The target was an HTH arsR-type domain-containing protein from Actinomycetota.

Target sequence: MDEKSEGVAKRARKVGDPELLVALRHDLRRRILRAMAEEDPVSPRRLAEVLHEPLSNVSYHVRVLADDCGAIELVDTRPVRGSMQHFYSSLVEEPWALAALGLDGSGGQEDGEGHDAGRAAA

Starting minibinder: QDELERLESKDQRLVDLISRMIRQFKRRGGPGNPRAIERFIQKIVDLLIRYADKYDKDYYDDYYDDEYYDRRFKRLFRRIIRRLRRALQ

The two are predicted to dock like this:
């Protein structure tokens, strides 16, 4: 099971990444990933503020996303008021994952029930 | 115990449904069309996320925590991904 260590081309042909699917399965992790699309890079403290969630809960899921799922990565550490804050960026780039998050521009607009023909015209 | 058996039955029904979707996709010549593959993968992903989201909300106070569900869904998703990979070879 070492396909992810072999090459980008082999990874690109794979149907989904189980770890990325695990990342997406939890509502709060989807909200975190969406928020990271609006503010990049971002700290767990800032995410907790934006999402109105307890910092401890956000921090847990950020660690799951980074350490277990490989969906985000630590990219910077900055001093803030005498402490060190960690900043993360999303690694999610697969079109199916972005669409599931509503970040591909096709799934979230208010066209309402516009013609399916118009949408199917890709 | 009844809860565990119920979850396993739902997982199997999901695998069966996805197997039927894969067969239909192959019948239409889908594996030969890169855009069709992309749309099919997204359809499967959307289905998997909706399936898992049900457990987030329906089992908020249940016997199992997020770590348990992450491990359970990882195994389930790996099984489904393997079936999709074989179909797309």
């Amino acid at each position: 099971m070492d396909e992810k260590s072999e090459g980008v081309a082999k990874r690109a042909r794979k149907v989904g990444d189980p770890e990325l699917l695990v990342a997406l399965r939890h509502d709060l992790r989807r909200r975190i990933l969406r928020a990271m699309a609006e503010e990049d890079p971002v700290s767990p403290r800032r995410l907790a503020e934006v999402l109105h969630e307890p910092l401890s809960n956000v921090s847990y899921h950020v660690r799951v996303l980074a350490d277990d799922c490989g969906a985000i990565e630590l990219v910077d550490t900055r001093p803030v008021r005498g402490s060190m804050q960690h900043f993360y960026s999303s690694l999610v780039e697969e079109p199916w994952a972005l669409a599931a998050l509503g970040l591909d521009g096709s799934g979230g607009q208010e066209d309402g029930e516009g013609h399916d023909a118009g949408r199917a015209a890709a | 115990q009844d809860e565990l058996e119920r979850l396993e039955s739902k997982d199997q029904r999901l695998v069966d449904l996805i197997s039927r979707m894969i067969r239909q996709f192959k019948r239409r010549g889908g594996p030969g069309n890169p855009r069709a593959i992309e749309r099919f993968i997204q359809k499967i992903v959307d289905l998997l996320i909706r399936y898992a989201d049900k457990y987030d909300k329906d089992y908020y106070d249940d016997y199992y925590d997020d770590e348990y569900y992450d491990r359970r869904f990882k195994r389930l998703f790996r099984r489904i991904i393997r079936r999709l990979r074989r179909a797309l070879q």

Every structure and binding outcome described here was computed, and none was measured.

The first variant made the change D70F in the binder's third helix, where the aspartate lay against target V22 and formed salt bridges with R25 and R29. Engineered into the incumbent (the best design so far, initially the starting one), the change was predicted to loosen binding greatly, and it was dropped. No reliable pose emerged. Phenylalanine probably left the target's arginines without their countercharge.

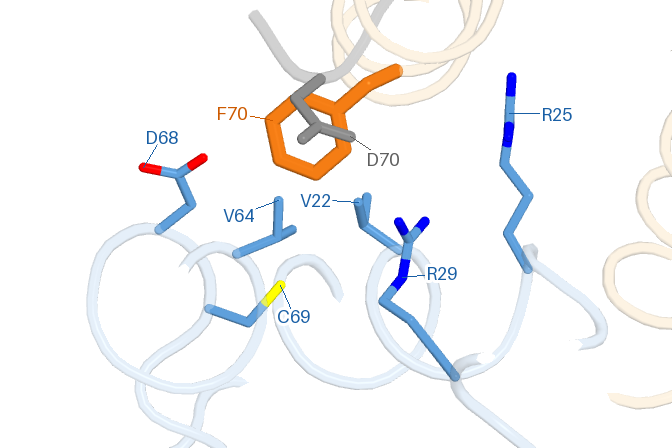
D70F beside target V22, R25 and R29, with the old side chain gray, the new one orange and target residues blue. Throughout, dashed lines are the polar contacts of just the one model drawn; the discussion ignores those that don't recur across predictions.

R85K altered a third-helix arginine that only grazed target V15. For this variant, the predicted affinity held steady, and the incumbent stayed. The lysine brushed target A12 instead, and so marginal a contact presumably mattered little with either basic residue.

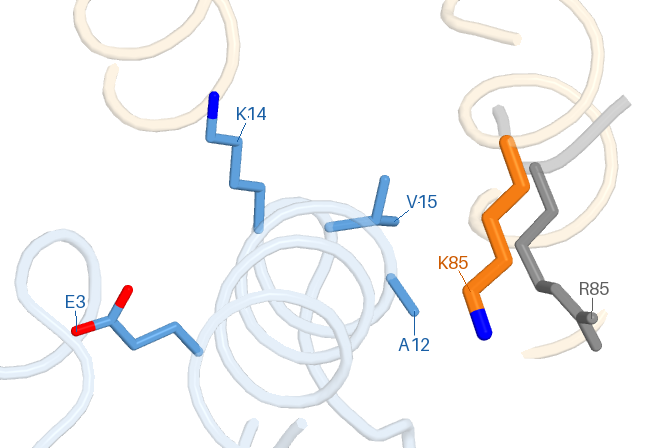
R85K near target A12, K14 and V15.

F73V replaced a third-helix ring that rested against target R25. Set against the incumbent, the variant was predicted to bind far more weakly and was discarded. Its placement on the target was uncertain. An aromatic face can support an arginine's long chain and flat charged tip, whereas valine probably fell short and also suited the helix less well.

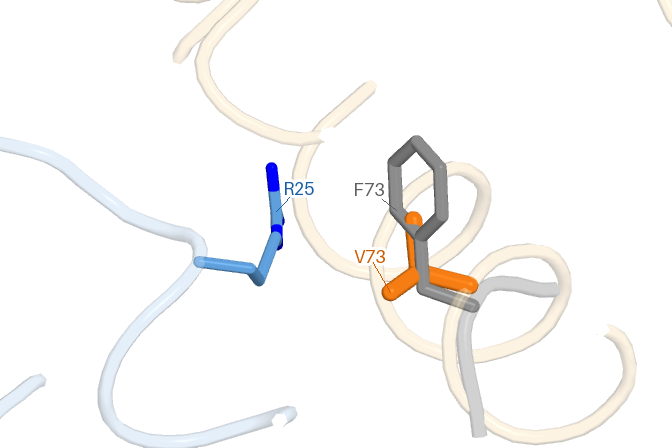
F73V and target R25, with the variant laid onto the earlier pose.

I81Q changed a third-helix isoleucine that touched target G16, P18 and L21. By prediction, the variant probably bound about as strongly, so I81 stayed. The glutamine kept contact with G16 and hydrogen-bonded to its backbone, while binder D66 gained polar contacts with target R29 and Y60. These gains may have offset the nonpolar contact lost here and at binder F77.

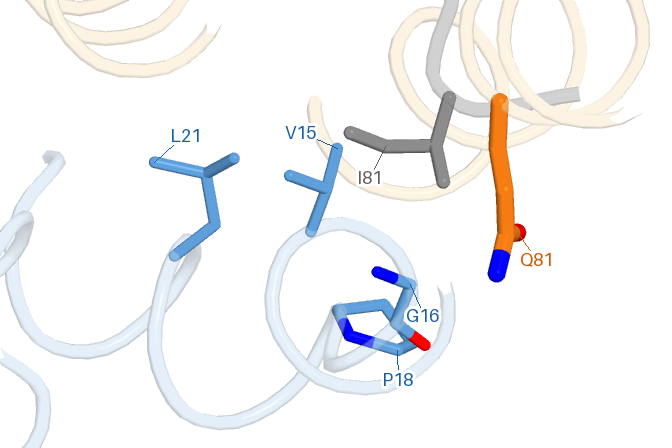
I81Q among target V15, G16, P18 and L21.

L84G removed a third-helix side chain that just reached target V15. Carrying it, the binder was expected to attach less firmly, and the leucine was kept. Glycine made no lasting contact, the pose shifted, and binder F77 and I81 lost touch with target R25 and L21, respectively. The leucine likely mattered as structural support, since glycine tends to weaken a helix.

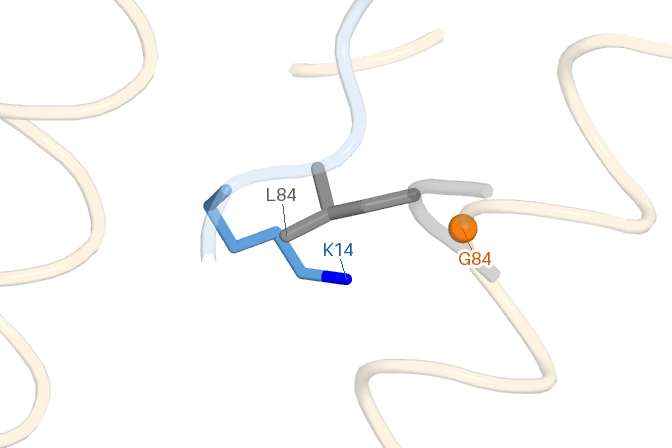
L84G near target K14, with the old binder laid onto the new pose.

A52W enlarged a second-helix alanine that sat against target R25. Built into the incumbent, it loosened predicted binding and was rejected. Tryptophan still touched R25, but the pose moved, and that arginine lost its contact with binder F77 and its hydrogen bond to the backbone of binder D66. The ring seemed to disturb a closely fitted site.

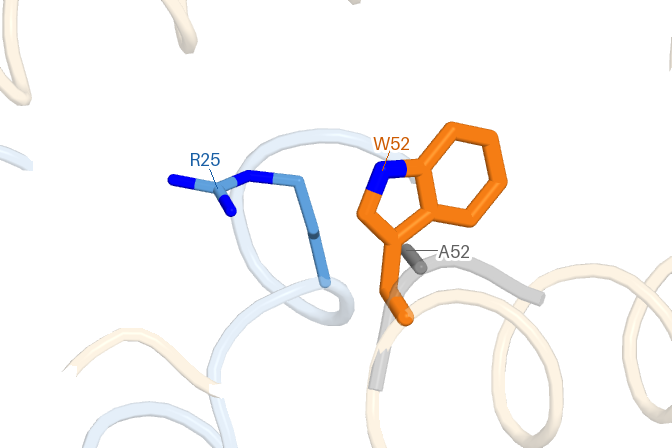
A52W beside target R25.

Q42W replaced a second-helix glutamine that leaned on target W96. For this variant, the computed affinity declined, and Q42 remained. The tryptophan spread across target P95, W96 and A99, while binder F77 lost contact with target R25. Extra contact at one site may have cost fit at another, though the contacts did not settle the cause.

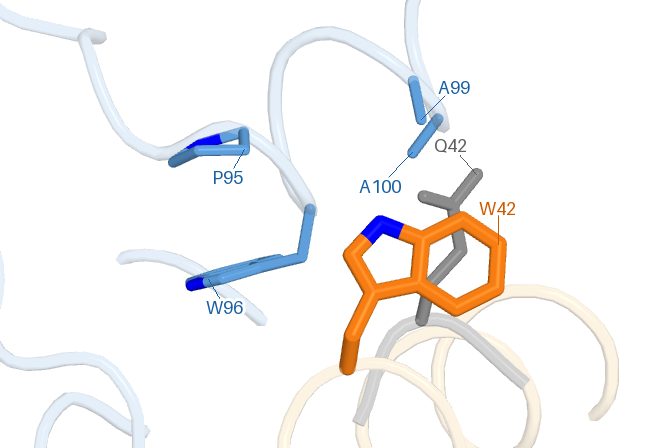
Q42W against target P95, W96, A99 and A100.

D70G deleted the binder side chain that touched target V22 and paired with R25 and R29. Compared with the incumbent, the variant was predicted to bind much more weakly and was set aside. It yielded no dependable pose. With a large and a minimal replacement faring alike, the likeliest common cause was the missing carboxylate.

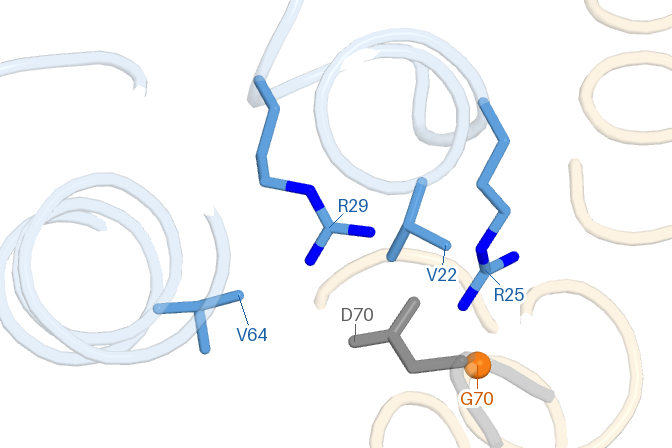
D70G near target V22, R25 and R29, with the variant laid onto the earlier pose.

D53L changed a second-helix aspartate that formed a salt bridge with target R30 but also lay near the like-charged target D27. The modelled variant probably bound far less strongly, and it was not kept. Leucine only skimmed R25 and R30, and binder D56 now sat close to target D27. The salt bridge had apparently been worth more than the nearby repulsion cost.

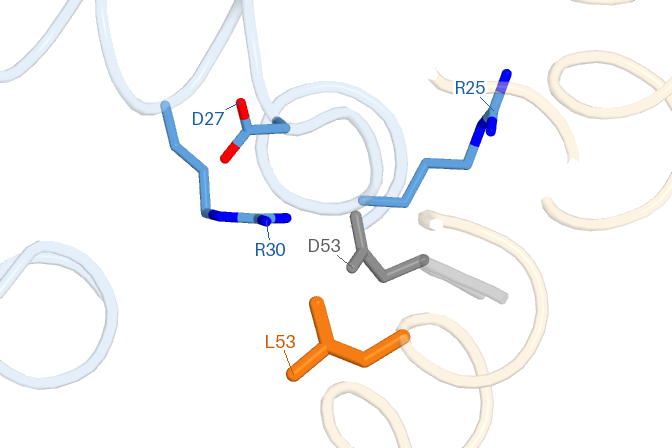
D53L among target R25, D27 and R30.

R85L put a nonpolar residue in place of the binder arginine at the fringe of target V15. Carrying it, the binder was predicted to attach with about equal firmness, leaving the incumbent in place. Leucine touched V15 just as lightly. Together with the lysine variant, this suggested that charge was unimportant here.

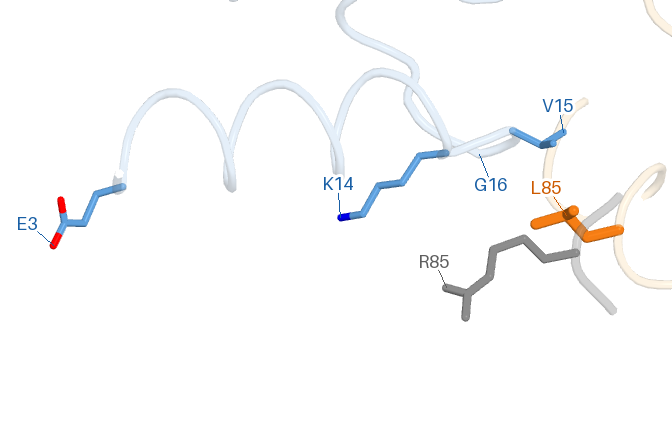
R85L near target K14, V15 and G16.

E67S shortened a third-helix glutamate that made faint contact with target Y60. Introduced into the incumbent, it left predicted binding essentially unchanged and was not adopted. Serine made similarly faint contact, and binder D56 slipped off target H26. The glutamate had no salt bridge with the target to lose, which may explain the tolerance.

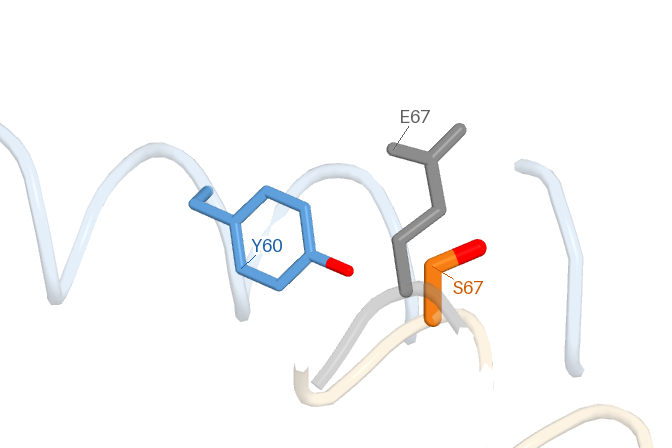
E67S beside target Y60.

I81R placed a long, charged side chain where the binder's isoleucine met target G16, P18 and L21. For this variant, the expected affinity stayed about level, and the incumbent stood. Arginine scarcely reached P18, and the pose shifted. Binder F77 and R78 lost contacts, but F73 found target L21 and D66 engaged target R29 and Y60. As with glutamine, rearrangement seemed to compensate.

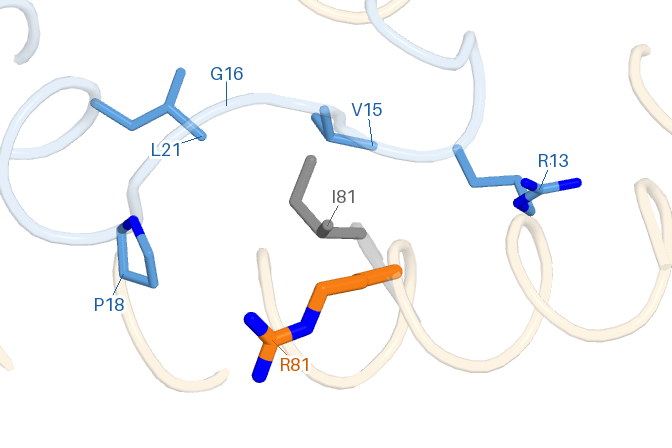
I81R near target V15, G16, P18 and L21.

D53F substituted a ring for the binder aspartate that paired with target R30 near D27. Relative to the incumbent, the variant was computed to bind far more weakly and was dropped. Phenylalanine lay against R30, while binder I49 lost that residue and V45 lost target L21. As with leucine, nonpolar contact appeared to be a poor substitute for charge pairing.

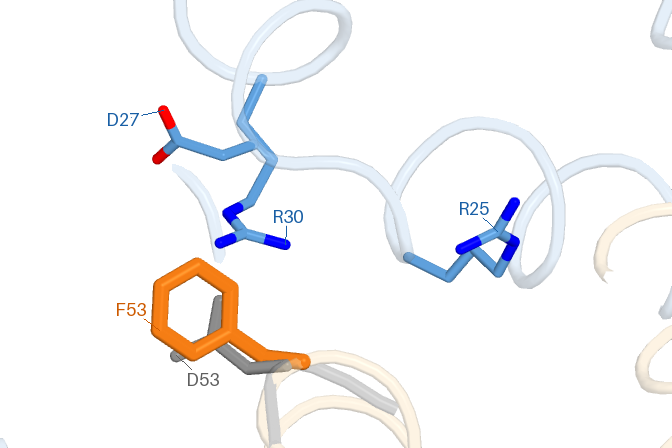
D53F near target R25, D27 and R30, with the old binder laid onto the new pose.

R35W changed a second-helix arginine that had no consistent contact with the target. In the prediction, the variant probably bound about as strongly, and R35 was retained. Tryptophan found no stable partner either, so the position presumably lay outside the interface.

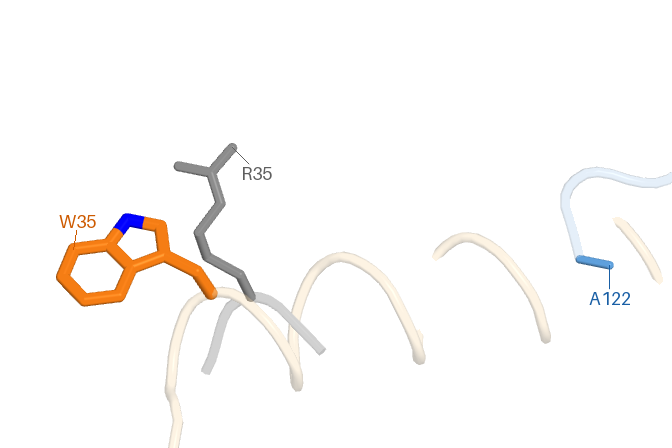
R35W with target A122.

L48P altered a second-helix leucine that lightly touched target L21. Carrying it, the binder was expected to attach much less firmly, and the change was rejected. The complex could not be modelled with confidence. Proline lacks the backbone amide hydrogen that a helix needs, and it probably distorted the segment presenting binder V45, I49, A52 and D53.

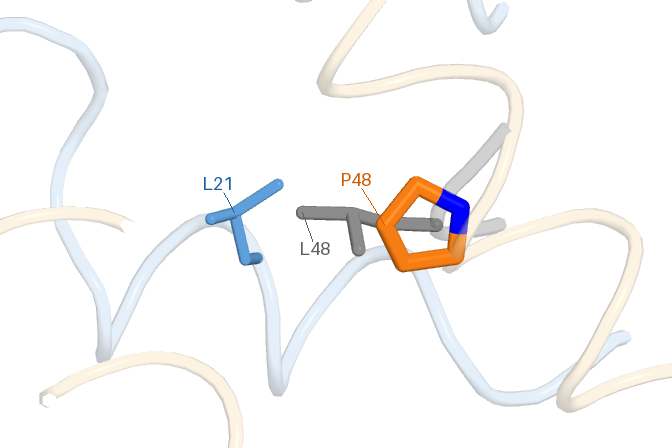
L48P beside target L21, with the variant laid onto the earlier pose.

D66L replaced a third-helix aspartate that hydrogen-bonded to target H26 and held R25 through both a salt bridge and a backbone hydrogen bond. Engineered into the incumbent, it tightened predicted binding, and the variant became the new incumbent. Leucine gave up those bonds and settled against target Y60, as did binder Y63, while binder R85 gained a hydrogen bond to the backbone of target V15. Covering the tyrosine ring likely repaid the loss, especially as R25 still had binder D56 and D70 as acidic partners.

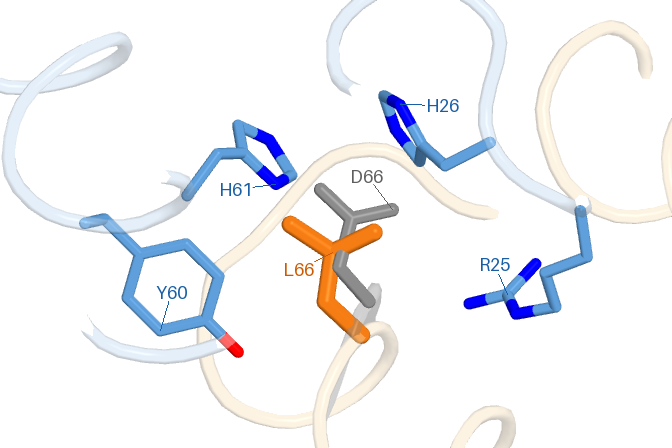
D66L among target R25, H26, Y60 and H61.

F77Y, made on top of D66L, added a hydroxyl to a third-helix ring nestled among target P18, L21, V22 and R25. For this variant, the predicted affinity improved, and it took over as the incumbent. Tyrosine kept the same neighbors. Elsewhere, the binder's own Y60, in a loop, gained a hydrogen bond to target R25, and binder D56 lost contact with target H26. The gain may have come from that adjustment, since no new bond from the added hydroxyl explained it.

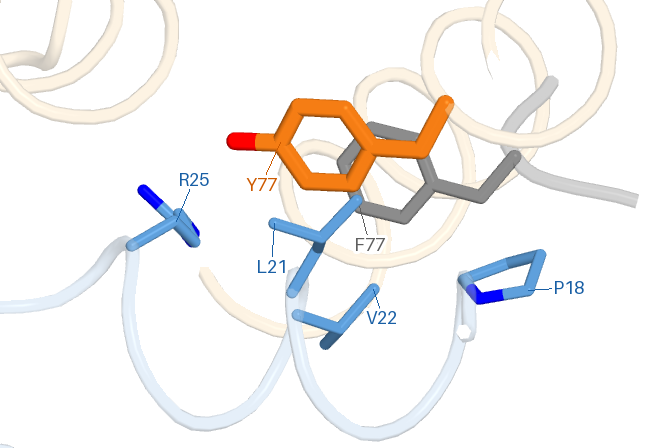
F77Y among target P18, L21, V22 and R25.

A52Q lengthened the binder alanine that adjoined target R25. Against the incumbent, now carrying D66L and F77Y, the variant was predicted to bind far more weakly and was discarded. No trustworthy pose was found. Like tryptophan, glutamine probably intruded on the space around R25, although size alone could not explain why the smaller replacement suffered the larger drop.

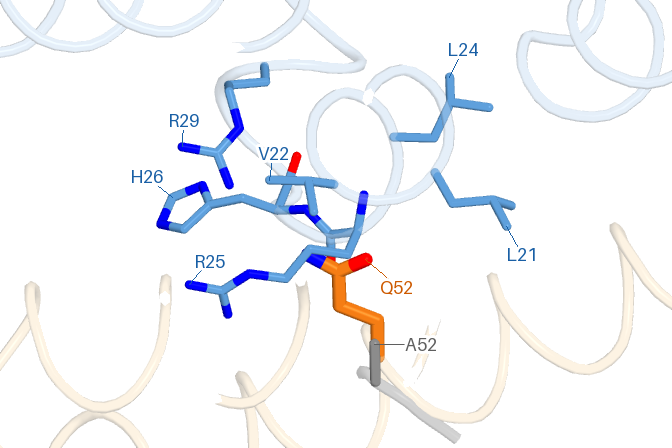
A52Q near target L21, L24, R25 and H26, with the variant laid onto the earlier pose.

The best design overall combined D66L and F77Y. It was predicted to bind far better than the starting design, and its interface was modelled with confidence.

Final minibinder: QDELERLESKDQRLVDLISRMIRQFKRRGGPGNPRAIERFIQKIVDLLIRYADKYDKDYYDDYYDLEYYDRRFKRLYRRIIRRLRRALQ

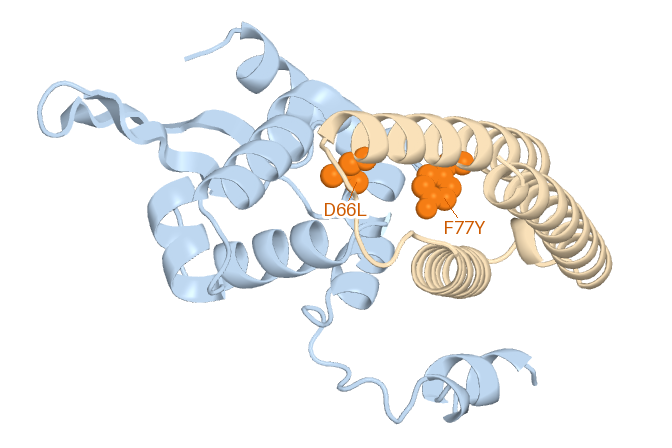
The whole final complex, with the target pale blue, the binder pale orange and the side chains that differ from the start as orange spheres.

The predictions favored a binder that answered the target's arginines with well-placed acids: D70 for target R25 and R29, and D53 for target R30. Around target R25, they also favored an aromatic ring at binder position 73 and a small alanine at 52. Tyrosine was preferred to phenylalanine at binder position 77, over target P18, L21 and V22, and leucine to aspartate at 66, against target Y60, so not every salt bridge needed preserving. Binder I41, V45, D56 and K74 added nonpolar and charged contacts but were never varied, while positions 35, 67, 81 and 85 tolerated the changes tried without gain. The predictions argued against removing the acids at binder positions 53 and 70, shrinking F73, enlarging A52, placing tryptophan at 42, or putting proline at 48 or glycine at 84, where even a lightly touching residue seemed to support its helix.